User: The target is a DUF4333 domain-containing protein from Acaryochloris marina, and the binder is an antibody Fv.

Target: MEADIASYFLADTGIEVKFVACPEDVEYKDDNGFSCDLETVDGKKIKISAVVDADADQVSWEVKTGLLSSIKLEQIIKEEFNSSESISVKPDCGSTDIIAYQGDLIKCTVLNSENQKGIVQLVVTDNHGGVRLQDLSSVKWQT

Starting binder: VH: EVQLLESGGGLVQPGGSLRLSCAASGFNLRYYAMAWVRQAPGKGLEWVSLLRANRREKYYADSVKGRFTISRDNSKNTLFLQMNRLRVEDTAVYFCVRVKDLVLHYMDLWGRGTLVTVSS VL: DIQMTQSPSTLSASVGDRVTMTCRASQTLYGDLAWYQQKPGKAPKLLIYQADVLQSGIPSRFSGSGSGTEFTLTISSLQPDDVATYYCQQYKELYTFGLGTKVEIK

The two are predicted to dock like this:
């Protein structure tokens, strides 16, 4: 159970898992719901929402909060630069998905059409993937 | 080999029932959200139902709510669609679909489809 | 409910031509858009997800672009194997498909 969750989480998100800890005394009654704790190698924590599947002698699970797609964040940055600054950028928020909660700061790099690098900061506004970008006109481009 | 194979389609009268099956191979169904998408003859694609990976959350298009039930048996690696009170407008090829990614939920793997014909 | 409008409904081009088709959403998608290819009598196949990310195994002549409510699928050099109907699909709020663009060779 824990090993399977860790393997699929890594494969899907790219995030290295230190461990997954589920309750030891889970009653194998169909549709019984419980939470597991996942900790990453860099110390980030996320809840796994799990449900017993008694017919398969297995557990089904998902992540409901705290997981953001790096490629979705990149698309948001690209759209905001186009709409507010009328420039095209190539954003890079990393090669993995991101664990973040309301109030957390996320930094991504951007390249403009002249291959100059800038940094964009986003603030997580809720636990369901909402973000707010900094004022993009204030981004400083390397020379 | 990763694939989805639908079965259970056929001819049925209006008001009748059918149960579609979708056998998954090459991957474990219990880790994925799954969906049904249909295509009426000569028409476009229409989403029908979604079953979340934890099996607690089921979603249906308005056109099928109360008549269709999505479910799965993880021990058989099989997804189901129970279709009741069928109407002529339910005539379509029904595709079983795997939903990829814990966050983005796009449809990355499609079955071959099974034809359901509702006519008197 | 998010509505998806695709254009053109049918597109004819010669082998080697650059082909472009569009998809418009009734609200901002924040990039939650996919493109599918469906050949006659076959199941759809995913080409592009998140507006512009090419699915593994899809030829590089396919590309996606766009943002907000307007999105484009481009085939840089049309091949005979690309004769199909192409569907856009939003996945921001459940799922809605466009009506499709049928691509034909002249």
């Amino acid at each position: 159970m824990e090993a399977d969750i860790a393997s699929y989480f890594l494969a899907d998100t790219g995030i290295e898992v230190k461990f997954v800890a589920c309750p030891e005394d889970v009653e194998y009654k169909d549709d019984n719901g419980f939470s597991c704790d996942l900790e990453t190698v860099d110390g980030k924590k996320i809840k796994i929402s799990a449900v017993v599947d008694a017919d398969a002698d297995q557990v089904s699970w998902e992540v409901k909060t705290g997981l953001l797609s790096s490629i979705k964040l990149e698309q948001i940055i690209k759209e905001e630069f186009n709409s507010s600054e009328s420039i095209s950028v190539k954003p890079d928020c990393g090669s993995t998905d991101i664990i973040a909660y309301q109030g957390d700061l996320i930094k991504c790099t951007v390249l403009n059409s002249e291959n100059q690098k800038g940094i964009v900061q986003l603030v997580v506004t809720d636990n369901h993937g909402g973000v707010r970008l900094q004022d993009l006109s204030s981004v400083k481009w390397q020379t | 080999e990763v694939q989805l194979l639908e079965s259970g389609g056929g001819l049925v009268q209006p008001g009748g029932s059918l149960r579609l099956s979708c056998a998954a191979s090459g991957f474990n169904l219990r880790y994925y959200a799954m969906a049904w998408v249909r295509q009426a003859p000569g028409k476009g694609l229409e989403w029908v139902s979604l079953l979340r990976a934890n099996r607690r959350e089921k979603y249906y298009a308005d056109s099928v709510k109360g008549r269709f039930t999505i479910s799965r048996d993880n021990s058989k690696n099989t997804l189901f669609l129970q279709m009741n009170r069928l109407r002529v407008e339910d005539t379509a090829v029904y595709f079983c679909v795997r939903v990829k990614d814990l966050v983005l939920h796009y449809m990355d793997l499609w079955g071959r489809g099974t034809l359901v014909t509702v006519s008197s | 409910d998010i509505q998806m409008t695709q254009s053109p409904s049918t597109l004819s081009a010669s082998v080697g031509d650059r082909v472009t088709m569009t998809c418009r959403a009734s609200q901002t998608l924040y990039g939650d858009l996919a493109w599918y290819q469906q050949k006659p009598g076959k199941a759809p196949k995913l080409l592009i997800y998140q507006a512009d990310v090419l699915q593994s195994g899809i030829p590089s002549r396919f590309s996606g672009s766009g943002s907000g409510t307007e999105f484009t699928l481009t085939i840089s050099s049309l091949q005979p194997d690309d004769v199909a109907t192409y569907y856009c699909q939003q996945y921001k709020e459940l799922y809605t498909f466009g009506l499709g663009t049928k691509v034909e060779i002249k």

Where do they meet?

Expert: The heavy chain covers the target's strands around Asp53 and Trp61 and reaches several nearby aspartates. The light chain faces a helix carrying Ile71, Lys72, Gln75, Lys78 and Glu79. Binder residues take the prefix H: or L:, target residues have none, and numbering is sequential along each chain. All structures and outcomes here are computed, not measured.

User: What does H:p.Ala53Leu + H:p.Asn54Phe + H:p.Leu104Ile + L:p.Gln50Ile do?

Expert: The H:Ala53 backbone hydrogen-bonds to Ser60, and H:Asn54 to Glu62. H:Leu104 rests against Ser69 and Lys72, and L:Gln50 against Ile71 and Lys72. The mutant is predicted to bind far worse than the start, which remains the running best. No reliable pose emerges. Bulky nonpolar groups may crowd the strand and cost the Glu62 bond, but no swap is tested alone.

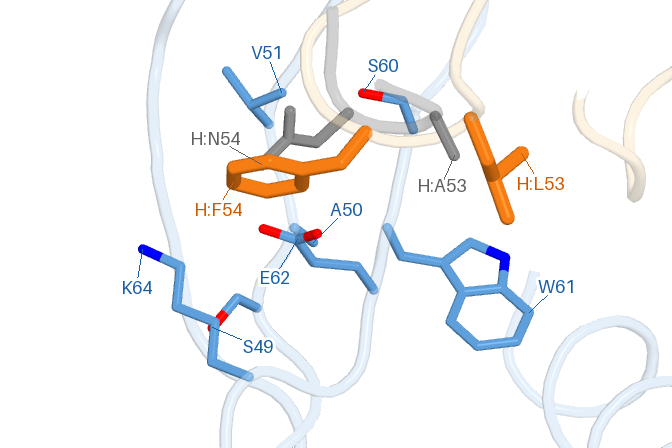
H:p.Asn54Phe + H:p.Ala53Leu near Ser60 and Glu62, with old side chains gray, new ones orange and target residues blue. Throughout, dashed lines are the polar contacts of just the one model drawn; a bond that most other predictions lack is treated as absent in the text.

User: And H:p.Arg55Glu + L:p.Asp52Phe?

Expert: H:Arg55 forms salt bridges with Asp30, Asp31 and Asp53, while L:Asp52 pairs with Lys78. This is a large predicted loss, with no dependable structure. The likely trouble is an acid facing an acidic cluster, together with a lysine losing its partner.

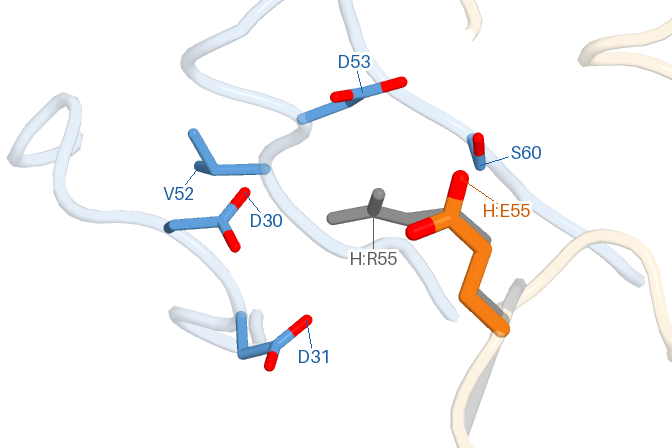
H:p.Arg55Glu laid onto the earlier pose, beside Asp30, Asp31 and Asp53.

User: What about H:p.Arg56Tyr + L:p.Gly31Asn?

Expert: H:Arg56 lies against Val51, and L:Gly31 only grazes Gln75 and Glu79. The mutant is a far poorer predicted binder. It cannot be placed with confidence, and those modest contacts do not explain the drop.

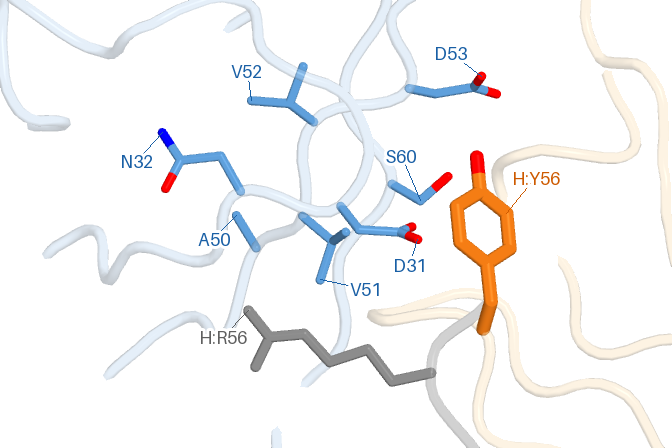
H:p.Arg56Tyr overlaid on the earlier pose, near Asp31 and Val51.

User: How does H:p.Tyr31Ser + H:p.Tyr32Leu + H:p.Leu102Ala + L:p.Tyr30His fare?

Expert: Both heavy-chain tyrosines touch Tyr8, and H:Tyr31 also meets Trp61. H:Leu102 contacts Phe9, Asp12, Trp61 and Leu67, while L:Tyr30 skims the helix. This mutant is predicted to bind far better and becomes the running best.

H:Ser31 still touches Tyr8 and Trp61, H:Leu32 has no steady contact, and H:Ala102 keeps only the backbone hydrogen bond to Asp12. L:His30 settles against Lys72 and Ile76 and hydrogen-bonds to Glu79. Nearby, H:Arg30 trades Gln58 for Trp61. Smaller side chains may ease the fit while histidine anchors the helix, though the credit cannot be divided.

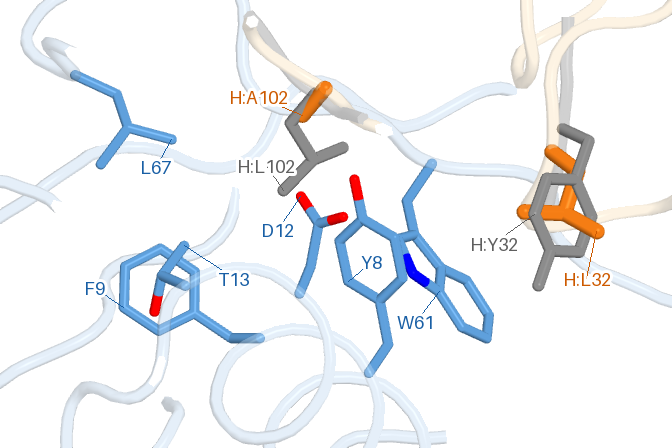
H:p.Leu102Ala + H:p.Tyr32Leu with Tyr8, Phe9, Asp12 and Trp61.

User: On that background, what does H:p.Arg30His + H:p.Ser31Asn + H:p.Ala53Pro + H:p.Asn54Pro do?

Expert: H:Arg30 pairs with Asp4 and, like H:Ser31, touches Trp61. H:Ala53 leans on Glu62, to which H:Asn54 hydrogen-bonds. The combination is predicted to be harmful and is dropped. H:His30 meets Gln58 and Ser60, H:Asn31 bonds to the Trp61 backbone, and H:Pro54 lies along the strands. However, the Asp4 bridge and that Glu62 bond vanish, and H:Arg55 cedes Asp30 and Asp53 to H:Arg56. The prolines may be reshaping the loop.

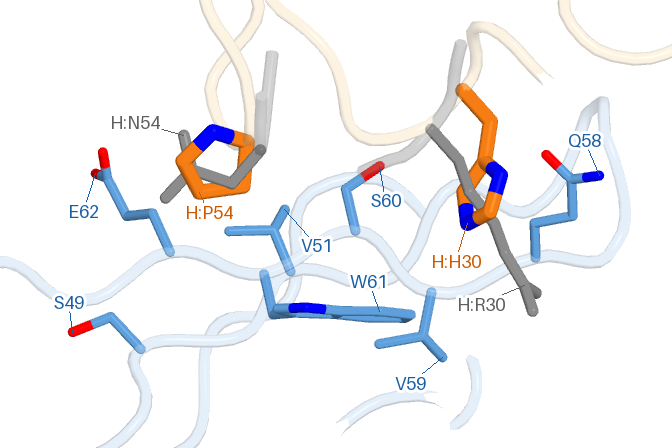
H:p.Asn54Pro + H:p.Arg30His beside Gln58, Ser60, Trp61 and Glu62.

User: And H:p.Arg30Thr + H:p.Ser31Trp + H:p.Ala53Leu + L:p.Asp32Glu?

Expert: The original heavy-chain residues contact Asp4, Tyr8, Trp61 and Glu62, and L:Asp32 pairs with Lys72. Predicted binding is far worse, and the pose is unresolved. Threonine cannot replace arginine's charge, and tryptophan and leucine may be too large here.

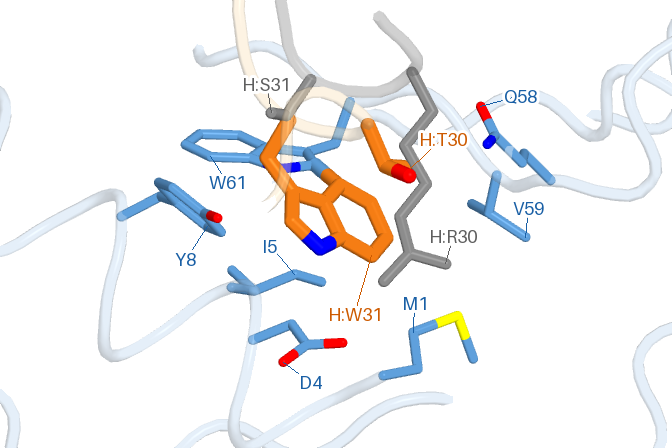
H:p.Ser31Trp + H:p.Arg30Thr near Asp4, Tyr8 and Trp61.

User: What happens with H:p.Arg55Lys + H:p.Arg56Ile + L:p.Gln50Leu + L:p.Ala51Ile?

Expert: H:Arg55 holds the aspartate cluster, H:Arg56 touches Val51, L:Gln50 meets Ile71 and Lys72, and L:Ala51 brushes Gln75. The result is a large predicted loss. The new nonpolar residues pack against the same partners, but H:Lys55 bridges only Asp53, and L:His30 loses its hydrogen bonds to Glu79. Arginine's broad guanidinium group probably spans the cluster in a way lysine's amine cannot, although the other swaps may contribute.

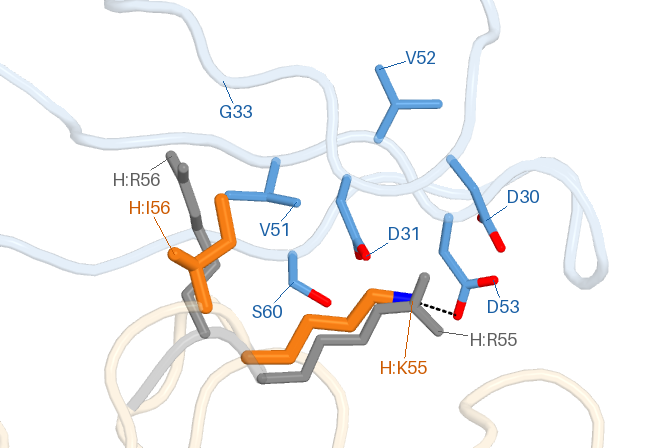
H:p.Arg55Lys + H:p.Arg56Ile with Asp30, Asp31, Val51 and Asp53.

User: What about L:p.Thr28Tyr + L:p.Ala51Gln?

Expert: L:Thr28 sits against Glu79, and L:Ala51 just reaches Gln75. This mutant is a much poorer predicted binder, without a trustworthy pose. Both swaps add bulk, so room beside the helix may be limited.

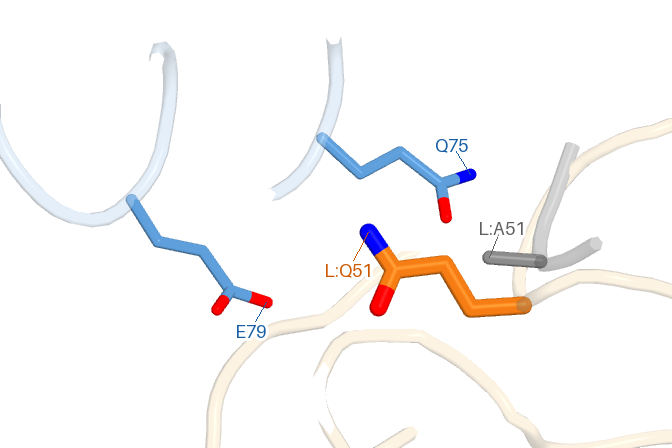
L:p.Ala51Gln near Gln75 and Glu79.

User: And L:p.Leu29Met + L:p.Asp52Glu?

Expert: L:Leu29 hardly contacts Glu79, while L:Asp52 bridges to Lys78. The pair is predicted to be helpful and joins the running best. L:Met29 stays marginal, whereas L:Glu52 keeps the bridge and adds a hydrogen bond to Gln75. Elsewhere, H:Arg30 regains Gln58 and H:Arg56 leaves Val51. Glutamate's extra reach is a plausible cause, though methionine could also matter.

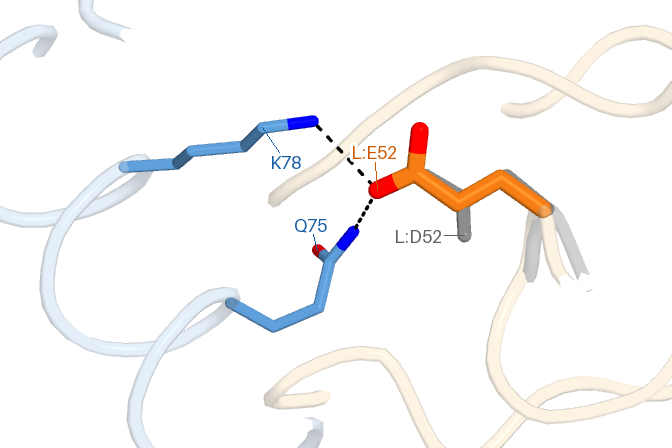
L:p.Asp52Glu with Gln75 and Lys78.

User: From there, what does H:p.Ser31Leu + L:p.Gly31Ile do?

Expert: H:Ser31 now touches Trp61 and hydrogen-bonds to its backbone, while L:Gly31 skims Gln75 and Glu79. The mutant is predicted to bind far worse, and its contacts are uncertain. Leucine lacks serine's hydroxyl, and isoleucine may not fit where glycine sits.

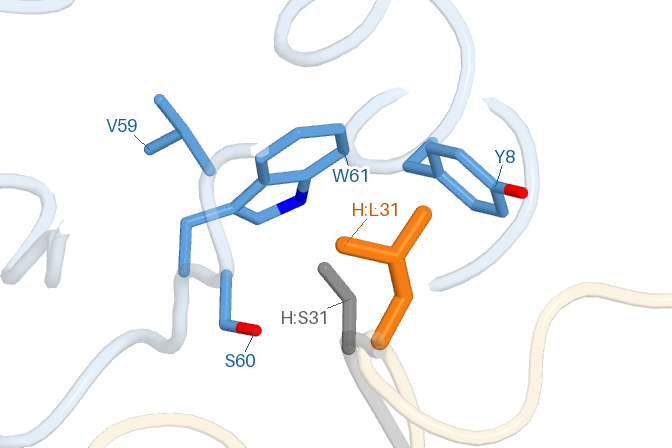
H:p.Ser31Leu placed on the earlier pose, beside Tyr8 and Trp61.

User: How about H:p.Val103Ile + L:p.Gln50Glu?

Expert: H:Val103 nestles against Leu67 and Ser69, and L:Gln50 against Ile71 and Lys72. These swaps are predicted to be very harmful together, leaving no reliable pose. The contacts offer no clear explanation, since both changes look mild.

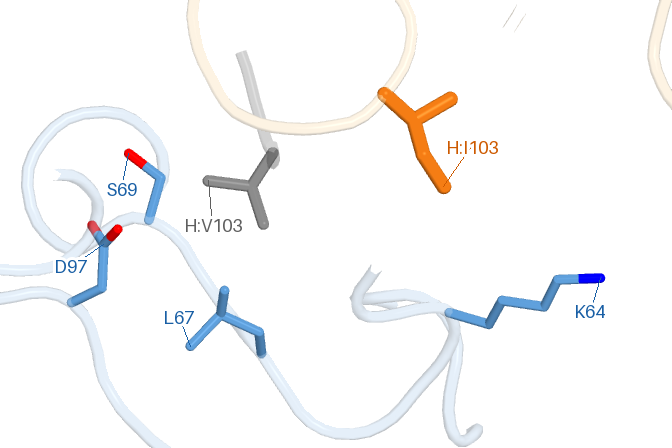
H:p.Val103Ile laid onto the earlier pose, near Leu67 and Ser69.

User: And L:p.Gly31Val + L:p.Gln50Glu?

Expert: Both positions face the helix, the glycine near Gln75 and the glutamine on Ile71 and Lys72. Again the predicted loss is large and the placement uncertain. Glutamate might pay a price for burying its charge despite the nearby lysine, or valine might strain its loop.

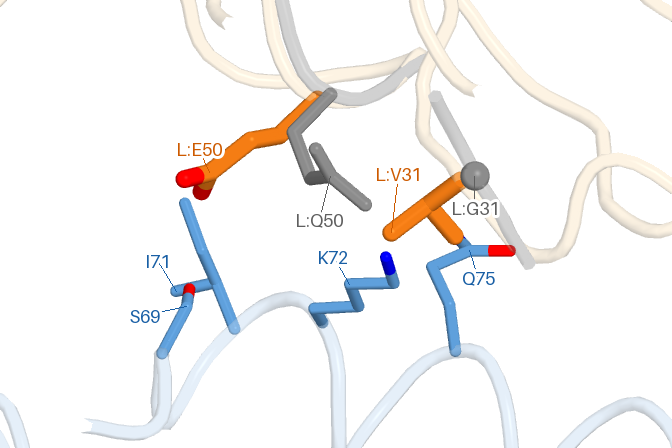
L:p.Gln50Glu + L:p.Gly31Val overlaid on the earlier pose, with Ile71, Lys72 and Gln75.

User: What does L:p.Asp32Gly + L:p.Glu52Gln do?

Expert: L:Asp32 pairs with Lys72, and L:Glu52 engages Lys78 and Gln75. The mutant is a far poorer predicted binder. No convincing complex results, probably because both acids that meet the helix's lysines are gone.

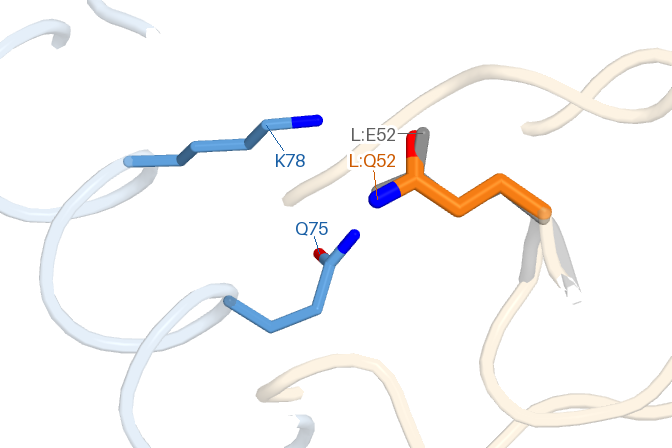
L:p.Glu52Gln placed on the earlier pose, beside Gln75 and Lys78.

User: What about H:p.Ser31Tyr + H:p.Leu104Phe?

Expert: H:Ser31 bonds to the Trp61 backbone, and H:Leu104 fits against Ser69, Ile71 and Lys72. Binding is predicted to be far worse, with no settled pose. The rings may crowd the interface, but the starting design accommodates H:Tyr31, so tyrosine does not always prevent a fit.

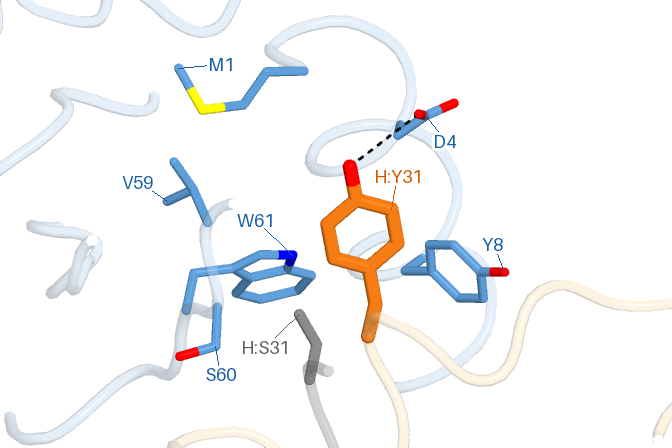
H:p.Ser31Tyr near Asp4, Tyr8 and Trp61.

User: And H:p.Asp101Ile + L:p.Gly31Ala?

Expert: H:Asp101 sits near the like charges of Asp12 and Asp97, and L:Gly31 lightly touches the helix. This is a large predicted loss, and the new contacts cannot be read with confidence. Any relief from repulsion seems outweighed, perhaps because the aspartate or the glycine supports its loop's shape.

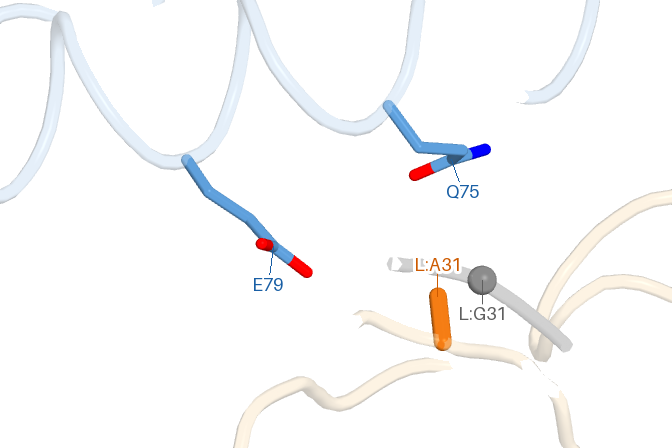
L:p.Gly31Ala beside Gln75 and Glu79.

User: Where does that leave the design?

Expert: The overall best carries H:p.Tyr31Ser + H:p.Tyr32Leu + H:p.Leu102Ala + L:p.Leu29Met + L:p.Tyr30His + L:p.Asp52Glu. It is predicted to bind far better than the start, and its interface is modelled with confidence.

Its sequence: VH: EVQLLESGGGLVQPGGSLRLSCAASGFNLRSLAMAWVRQAPGKGLEWVSLLRANRREKYYADSVKGRFTISRDNSKNTLFLQMNRLRVEDTAVYFCVRVKDAVLHYMDLWGRGTLVTVSS VL: DIQMTQSPSTLSASVGDRVTMTCRASQTMHGDLAWYQQKPGKAPKLLIYQAEVLQSGIPSRFSGSGSGTEFTLTISSLQPDDVATYYCQQYKELYTFGLGTKVEIK

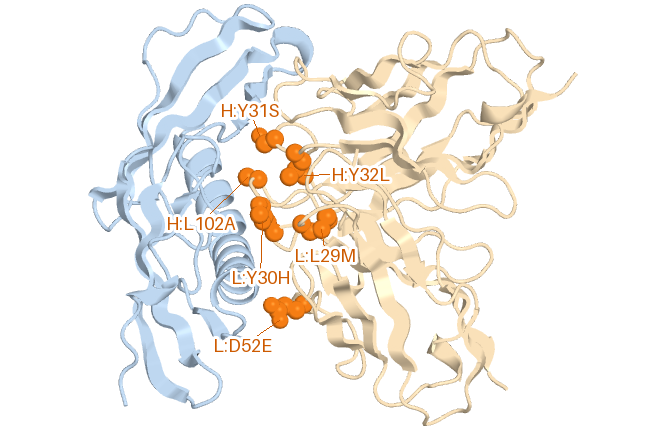
The whole final complex, with the target pale blue, the binder pale orange and side chains that differ from the start as orange spheres.

User: What does this target want from a binder?

Expert: The predictions favor matched charges. On the heavy chain, H:Arg55 meets Asp30, Asp31 and Asp53, H:Arg30 meets Asp4, H:Arg52 meets Glu62, and H:Glu57 meets Lys64. On the light chain, L:Asp32 and L:Glu52 pair with Lys72 and Lys78, while L:His30 hydrogen-bonds to Glu79. They also favor small residues at H:31 and H:102, and moderate aliphatic ones, H:Val103 and H:Leu104, over the stretch from Leu67 to Lys72.

They disfavor mutants that remove the tested salt bridges, add bulk at H:31, H:53 or L:51, or replace L:Gly31 or L:Gln50. Every mutant combines several swaps, so these preferences for individual positions remain inferences.